Side-chain replacements in a nanobody modeled against a Mesorhizobium DUF982 protein

The target is a DUF982 domain-containing protein from an unclassified Mesorhizobium, possibly a single domain of it, with the sequence: MNDIRFPQPITLEFSNAPRKIDSSFEALECLDQQWPKWARGPSWRAADRACRDALDGWRSGRAAYKAFLKAAKRAGLTRGRPPSLRQPRSARMPGAARPMAVGAG

The starting nanobody, numbered sequentially along the chain, is: DVQLVESGGGLVQPGGSLRLSCAASGFTFNTYDMSWFRQAPGKEREFIGAIYASDSRPYYADSEKGRFTISRDNSKNTLYLQMNSLRPEDTAVYYCAAREPYNRGRYRYKIYWGQGTLVTVSS

Computed backbone of the complex, before any changes:
């Protein structure tokens, strides 16, 4: 069985370490072995199926990538490219959480 | 001893309909995911759609435009493909495939294939 590459890698922020996922086979591994239990709902099931289907030629690698990314976002595992940082933030809120501006940088 | 036998192929006029069957034996049918593929002369084999063991929702290739319907009858160990509004470009050998159930974190599994049934769409 040949692995099916993603169009681009996705880095997932698992609690024990980040993991870079670049294919449907790698995605299946982390869906099975590293996914938090609370996040194993419909989007997780859809990603599992899509990645299996891609390996079997039932679905494109791009479709598997999209399903996997959606599941990862719902599980809070992506940092994405968006504002790796900079939350615009004066509007945030009146003092509840402190942005961790700490660390100076 | 897994066997998949497709039937129902034949010659049909453009615009016509045809129902293909795939009779399965040698495994527990309701635990396997089932699919249809086709191969037109001179072309690579093309996925049409699948119907999963874990639910009955069919999944169709993006290229499928709603003319084909996949269903399964677990009491008869049979997979079906209903084809409507047939066109000459649907001429192909149609294959049934069975994917064994996923087992305990294993990512290796077998896919079994039938011998195919020929569909010719021609006036």
């Amino acid at each position: 069985m040949n692995d099916i590459r993603f169009p681009q890698p996705i880095t997932l922020e698992f609690s024990n370490a980040p993991r870079k996922i670049d294919s449907s086979f790698e995605a299946l591994e982390c869906l099975d072995q590293q996914w938090p239990k609370w996040a194993r709902g419909p989007s997780w099931r859809a990603a599992d199926r899509a990645c299996r289907d891609a390996l079997d030629g039932w679905r494109s690698g791009r479709a598997a990538y999209k399903a996997f990314l959606k599941a990862a976002k719902r599980a809070g595992l992506t940092r994405g490219r968006p504002p790796s940082l900079r939350q615009p933030r004066s509007a945030r809120m009146p003092g509840a959480a402190r942005p961790m501006a700490v660390g100076a940088g | 001893d897994v066997q998949l036998v497709e039937s129902g192929g034949g010659l049909v006029q453009p615009g016509g309909s045809l129902r293909l069957s795939c009779a399965a034996s040698g495994f527990t049918f309701n635990t396997y995911d089932m699919s249809w593929f086709r191969q037109a002369p001179g072309k690579e084999r093309e996925f049409i759609g699948a119907i999963y063991a874990s639910d009955s929702r069919p999944y169709y290739a993006d290229s499928e435009k709603g003319r084909f319907t996949i269903s399964r009858d677990n009491s008869k160990n049979t997979l079906y493909l209903q084809m409507n509004s047939l066109r000459p470009e649907d001429t192909a050998v149609y294959y049934c495939a069975a994917r064994e159930p996923y087992n305990r974190g294993r990512y290796r599994y077998k896919i079994y294939w039938g011998q195919g049934t020929l569909v010719t769409v021609s006036s």

All structures and changes in binding described here are computational predictions, and none has been tested by experiment.

The first variant carries Y52D in CDR2 of the nanobody, where Y52 lies against target R49, D53 and W58 and hydrogen-bonds to target D53 and R59. Predicted binding is reduced relative to the starting design, which remains the parent. The variant cannot be placed reliably on the target. A short carboxylate probably cannot reproduce the packing of the ring, and it would sit near the negative charge of target D53.

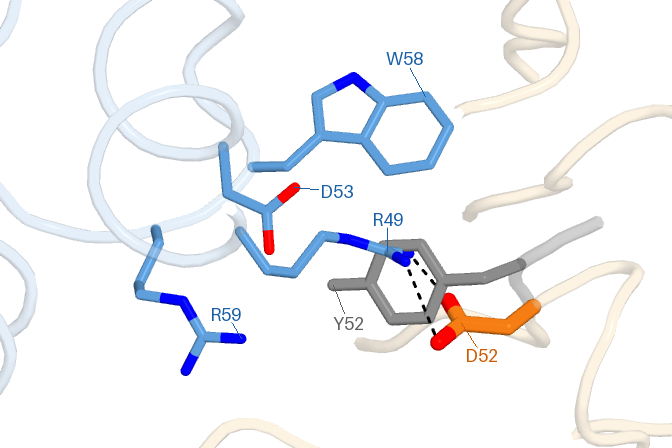
The Y52D site, with the old side chain in gray, the new one in orange and target R49, D53, W58 and R59 in blue. These views use one predicted model apiece and draw its polar contacts as dashes; the discussion ignores those that don't recur across predictions.

In CDR3, R99V replaces an arginine that forms salt bridges with target D53 and D56 and rests against target W58. Predicted binding is greatly reduced, and the parent is kept. No dependable binding geometry emerges. Valine is short and uncharged, so the loss of pairing with the target aspartates is the likely cause.

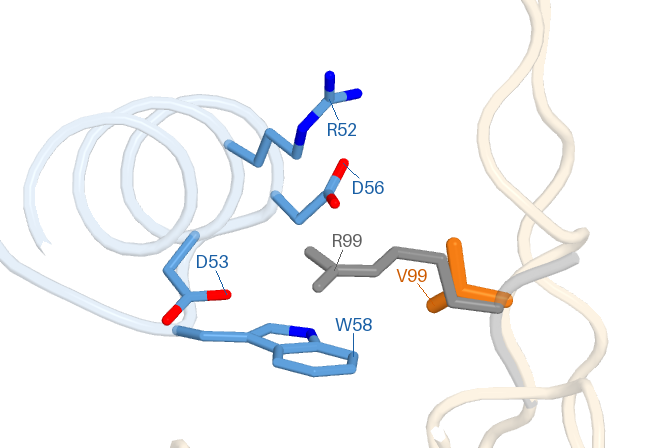
R99V superimposed on the parent's pose, with target R52, D53, D56 and W58.

R99D reverses the charge of the same nanobody arginine, the partner of target D53 and D56. The result is a large reduction in predicted binding. Although the new contacts are uncertain, an aspartate would be expected to forfeit the salt bridges and bring negative charge toward an already acidic patch.

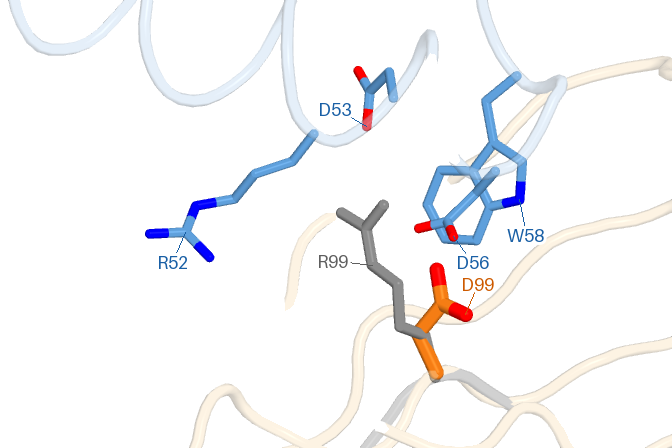
R99D overlaid on the parent's pose, with target R52, D53, D56 and W58.

Y107E changes a CDR3 tyrosine that leans on F25 and E29 in a helical part of the target. Predicted binding is essentially unchanged, and the replacement is not carried forward. The glutamate makes no persistent contact with the target, which suggests that the ring's packing contributes little.

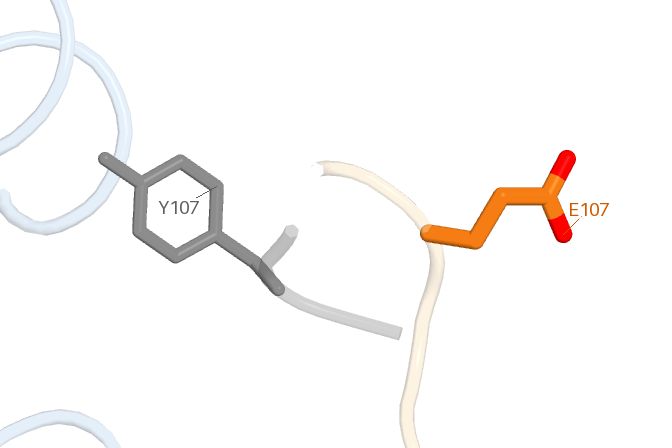
The Y107E site, with the parent nanobody superimposed on the variant's pose.

Nearby in CDR3, Y109S replaces a tyrosine that lies against target D56 and hydrogen-bonds to it. Predicted binding is improved, and this variant becomes the parent. The serine only grazes target D56, while nanobody R108 gains a hydrogen bond to the backbone of target L55. A smaller side chain may let the neighboring part of the loop settle against the target.

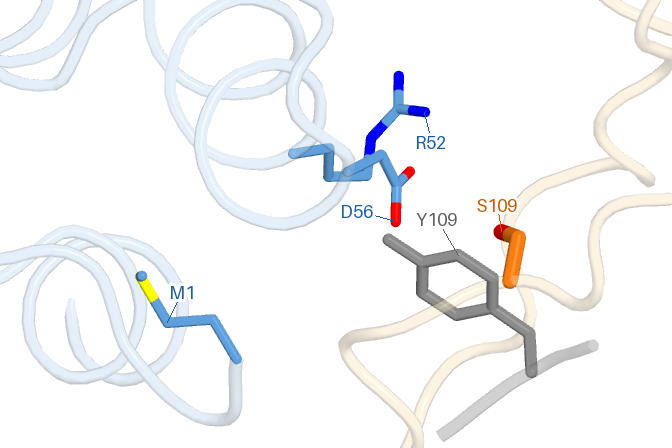
The Y109S site, with target M1, R52 and D56.

R57S alters a CDR2 arginine that has no lasting contact with the target. The replacement improves predicted binding and joins Y109S in the parent. The serine makes marginal contact with target R49, and nanobody Y107 gains a hydrogen bond to target D32. One plausible explanation is that removing a positive charge near target R49 eases the approach of CDR2.

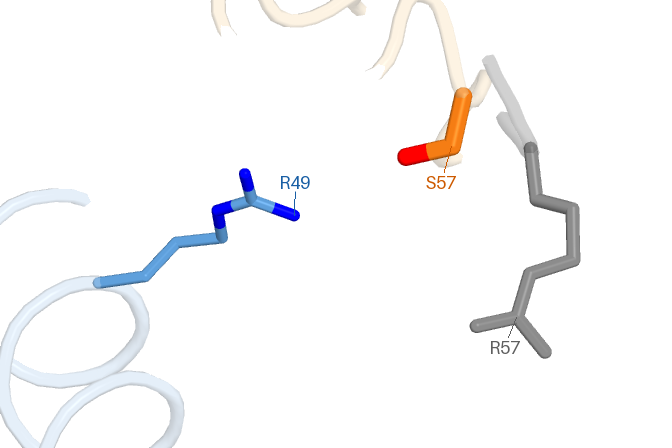
The R57S site, with target R49.

Y52S keeps a hydroxyl but removes the nanobody ring that sits among target R49, D53 and W58. Predicted binding is greatly reduced. The serine just reaches target R49, and the hydrogen bonds from this position to target D53 and R59 disappear. Target R49 trades its salt bridge with nanobody D55 for one with nanobody D33 and comes close to the like charge of nanobody R99. The ring probably both fills this site and holds the hydroxyl within reach of its partners.

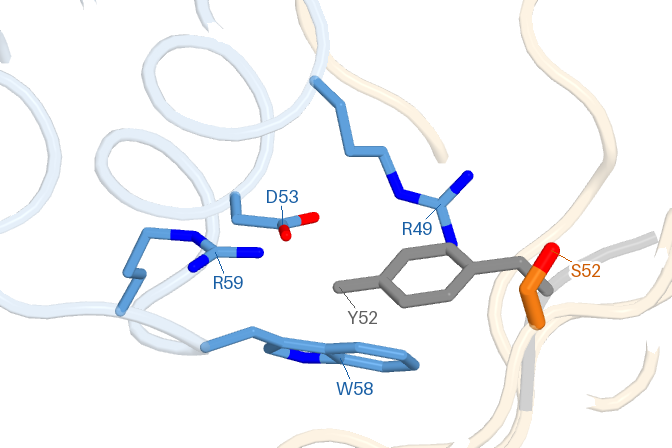
The Y52S site, with target R49, D53, W58 and R59.

N103S shortens a CDR3 asparagine that makes no consistent target contact. With predicted binding about the same, the parent is retained. The serine also stays clear of the target. A hydrogen bond appears between the backbone of nanobody R106 and target R52, apparently with little net effect.

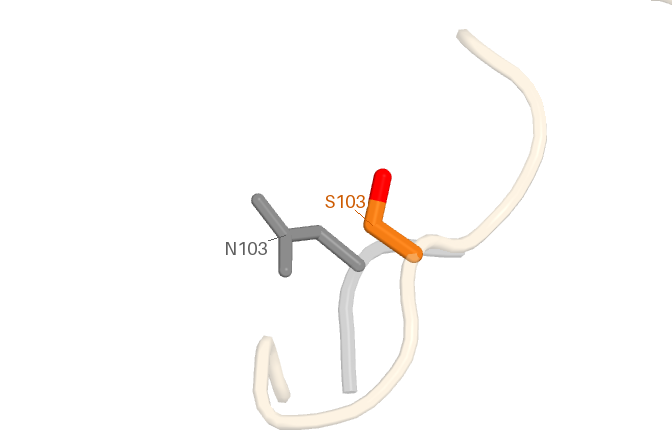
A close view of the N103S site.

R108N replaces a CDR3 arginine that, in the current parent, hydrogen-bonds to the backbone of target N2 and L55 and lies against the latter. Predicted binding is effectively unchanged, so the arginine stays. The asparagine merely brushes target M1. The arginine's contacts thus seem dispensable, which cautions against attributing the benefit of Y109S to the bond with target L55 alone.

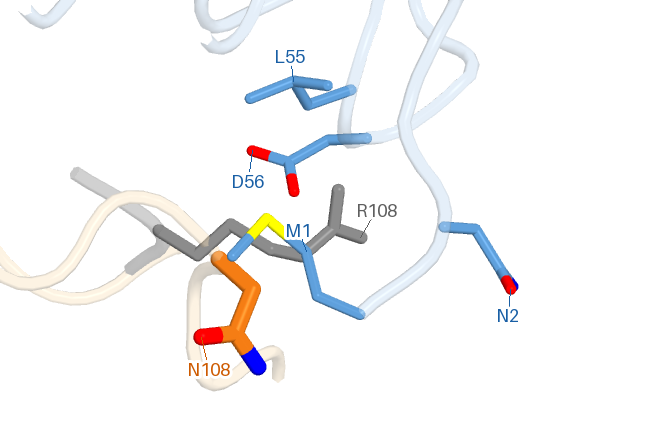
The R108N site, with target M1, N2, L55 and D56.

Y52R puts a long, basic side chain in place of the nanobody tyrosine that hydrogen-bonds to target D53 and R59. This variant shows reduced predicted binding. The new arginine lies close to target R49 and R59, and nanobody S54 and D55 lose their polar contacts with target R49. Charge repulsion likely adds to the loss of the tyrosine's fit, and new hydrogen bonds from nanobody Y59 and the R106 backbone do not appear to compensate.

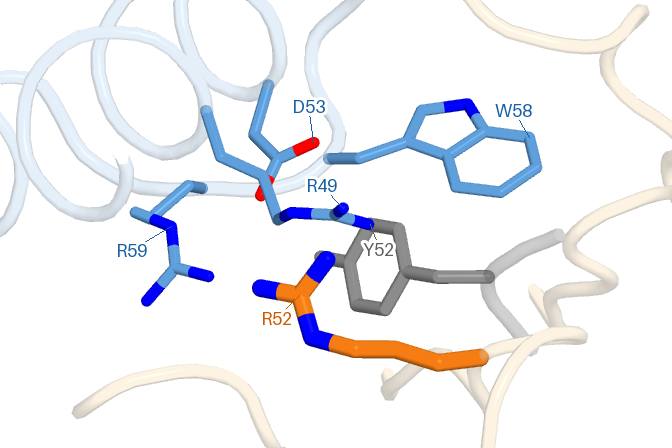
The Y52R site, with target R49, D53, W58 and R59.

Y59N exchanges a CDR2 tyrosine that rests on target R59 for a small amide. Predicted binding remains about the same, and the parent keeps its tyrosine. The asparagine hydrogen-bonds to the backbone of target W58, so a polar contact may be making up for the lost packing.

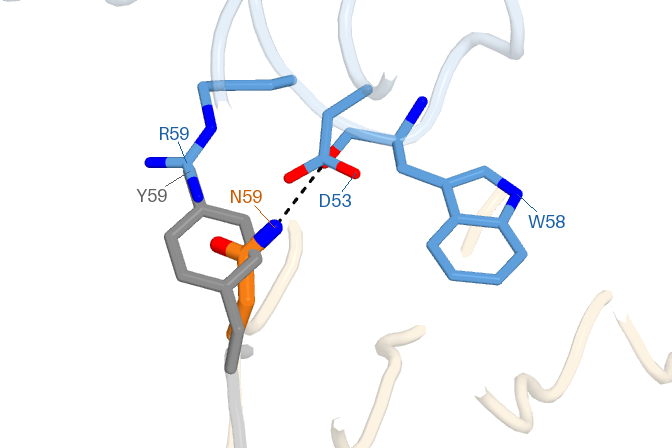
The Y59N site, with target D53, W58 and R59.

Y52W enlarges the nanobody aromatic residue that contacts target R49, D53, W58 and R59. Relative to the parent, predicted binding is reduced. The tryptophan still meets target W58 but lacks the hydrogen bonds to target D53 and R59. Target R49 loses its contacts with nanobody S54 and D55 and instead pairs with nanobody D33, near nanobody R99. Aromatic character alone seems insufficient, and the size and hydroxyl of tyrosine probably both matter.

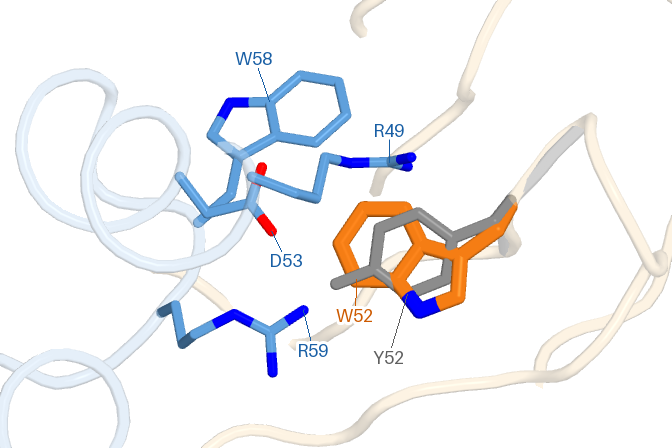
The Y52W site, with the parent overlaid on the variant's pose beside target R49, D53, W58 and R59.

Y52E introduces a glutamate where the nanobody tyrosine lies against target R49 and bonds to target D53 and R59. Predicted binding is sharply reduced, and the modeling yields no trustworthy arrangement of the complex. As with aspartate, the nearby target arginines do not rescue an acidic residue, perhaps because the ring is gone and target D53 is also close. The contacts do not explain why glutamate fares worse than aspartate.

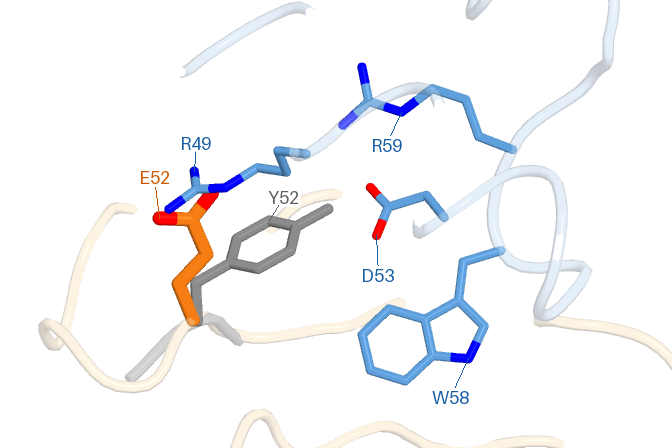
Y52E superimposed on the parent's pose, with target R49, D53, W58 and R59.

R99I replaces the nanobody arginine that pairs with target D53 and D56, touches target W58 and, in this parent, lies near the like charge of target R52. A large reduction in predicted binding follows. The variant has no well-defined placement on the target. Any relief of repulsion from target R52 is presumably outweighed by the missing salt bridges.

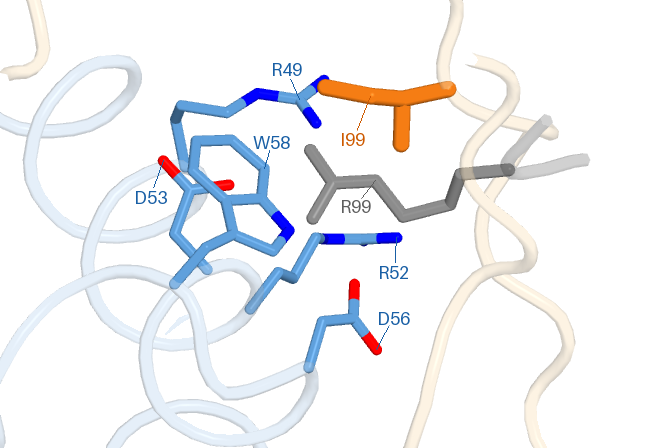
The R99I site, with target R49, R52, D53, D56 and W58.

P58T changes a CDR2 proline that has no regular contact with the target. Predicted binding is improved, and the parent now carries R57S/P58T/Y109S. The threonine does not engage the target consistently either, while nanobody Y107 loses its contacts with target D32 and Q33. These changes do not explain the gain. Releasing the backbone constraint of proline might help CDR2 adjust, but this is conjecture.

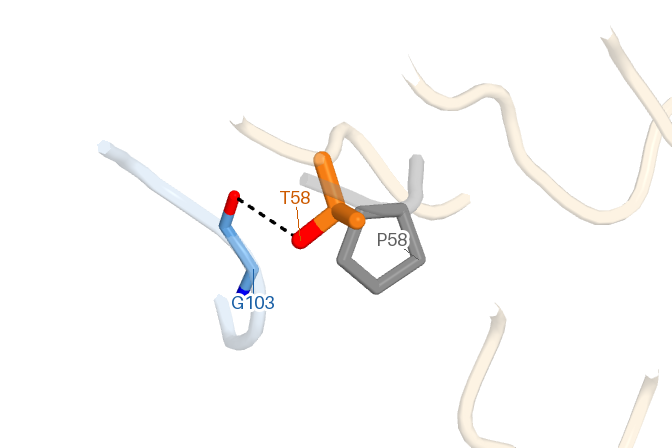
The P58T site, with target G103.

In CDR1, S35D adds a charge at a serine that sits against target W58. Predicted binding is reduced, and the serine is retained. The aspartate touches target W58 and hydrogen-bonds to it, but the nanobody shifts. Its D33 and A50 lose contact with that tryptophan and its I111 leaves target D56, while new contacts form with target N2 and R52. A carboxylate probably fits poorly in the snug space around the indole, costing more in packing than the new bonds return.

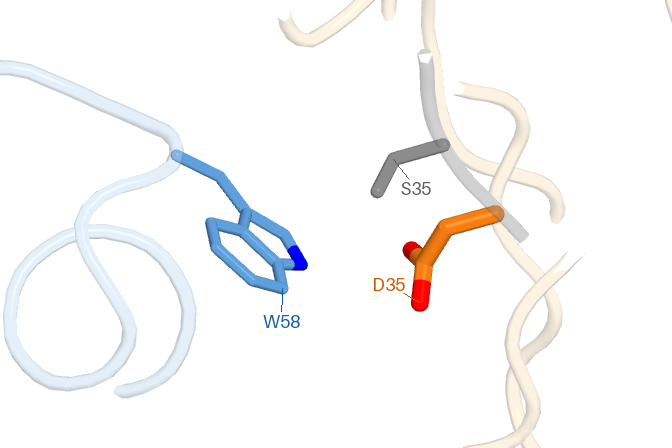
The S35D site, with target W58.

R99L substitutes leucine for the nanobody arginine that bridges target D53 and D56 alongside target W58. Predicted binding is strongly reduced, with no reliable model of how the variant docks. Leucine, isoleucine and valine all fare similarly, suggesting that hydrophobic bulk cannot stand in for the reach and positive charge of arginine.

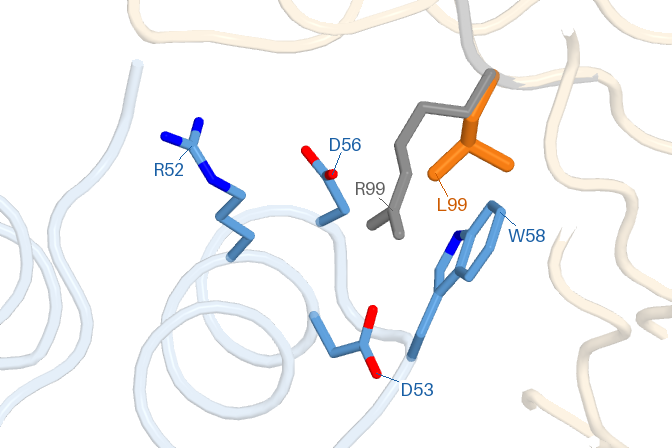
R99L overlaid on the parent's pose, with target R52, D53, D56 and W58.

R106H alters a CDR3 arginine that lies against target D32 and forms a salt bridge with it. There is no appreciable change in predicted binding, and the parent stands. The histidine makes only glancing contact with target F25, E29 and Q33. The salt bridge therefore seems to add little, as is common for ion pairs exposed to solvent.

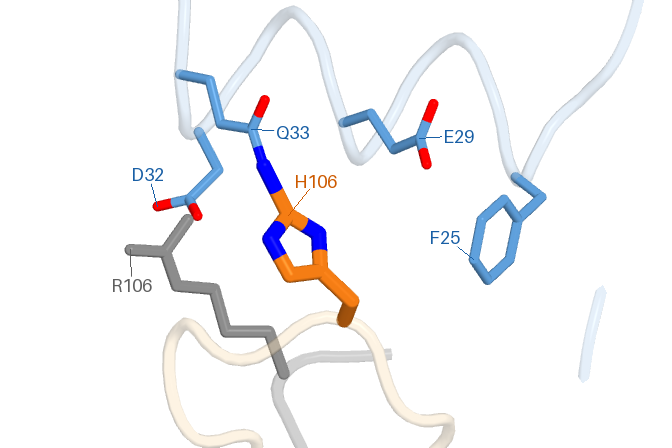
The R106H site, with target F25, E29, D32 and Q33.

Y107N replaces the CDR3 tyrosine that now rests on target F25, L28 and E29. Predicted binding is essentially unchanged, and the variant is not adopted. The asparagine has no stable target contact, while nanobody R108 gains contacts with target L55 and a salt bridge with target D56. These may offset the loss, although the similar result for Y107E suggests that the ring is simply not needed.

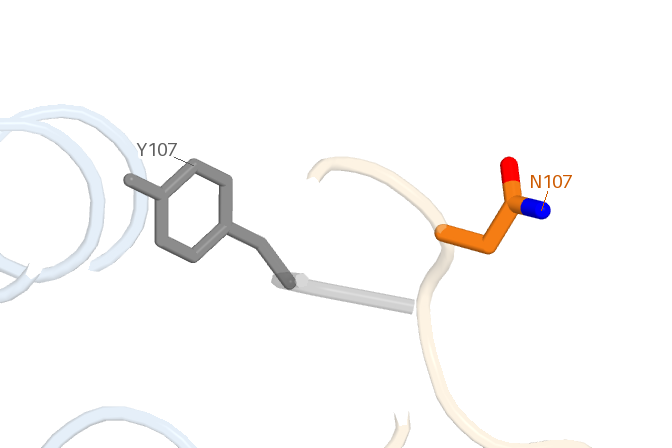
The Y107N site, with the parent nanobody superimposed on the variant's pose.

The best design of the series carries R57S/P58T/Y109S. Its predicted binding is greatly improved over that of the starting nanobody, and its interface is modeled with moderate confidence. Its sequence is: DVQLVESGGGLVQPGGSLRLSCAASGFTFNTYDMSWFRQAPGKEREFIGAIYASDSSTYYADSEKGRFTISRDNSKNTLYLQMNSLRPEDTAVYYCAAREPYNRGRYRSKIYWGQGTLVTVSS

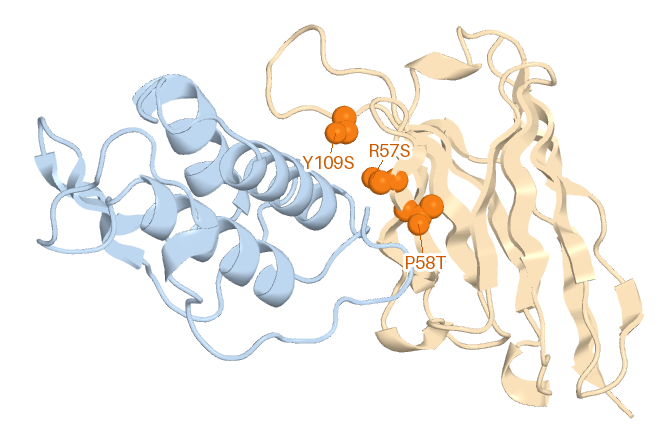
The final complex, with the target in pale blue, the nanobody in pale orange and the R57S/P58T/Y109S side chains as orange spheres.

Taken together, the predictions favor a binder that surrounds target W58 and matches the charged residues beside it. Nanobody D33, S35, F37, F47, A50 and R99 enclose the tryptophan, although only S35 and R99 are varied here. Nanobody position 99 favors arginine, which reaches target D53 and D56. Position 52 favors tyrosine, which lies against target R49 and D53 and hydrogen-bonds to target D53 and R59. Every replacement tried at either position reduces predicted binding.

Around this core, the models favor small polar residues at nanobody positions 57, 58 and 109. In the final complex, nanobody S57 joins S54 and D55 in engaging target R49, and nanobody S109 hydrogen-bonds to target D56, whereas the benefit of T58 has no evident basis in contacts. Nanobody positions 59, 103, 106, 107 and 108 tolerate the single replacements tried, even where modeled contacts are lost. The predictions argue against aliphatic or acidic residues at position 99, against smaller, charged or bulkier substitutes for the tyrosine at position 52, and against an aspartate at position 35 beside target W58.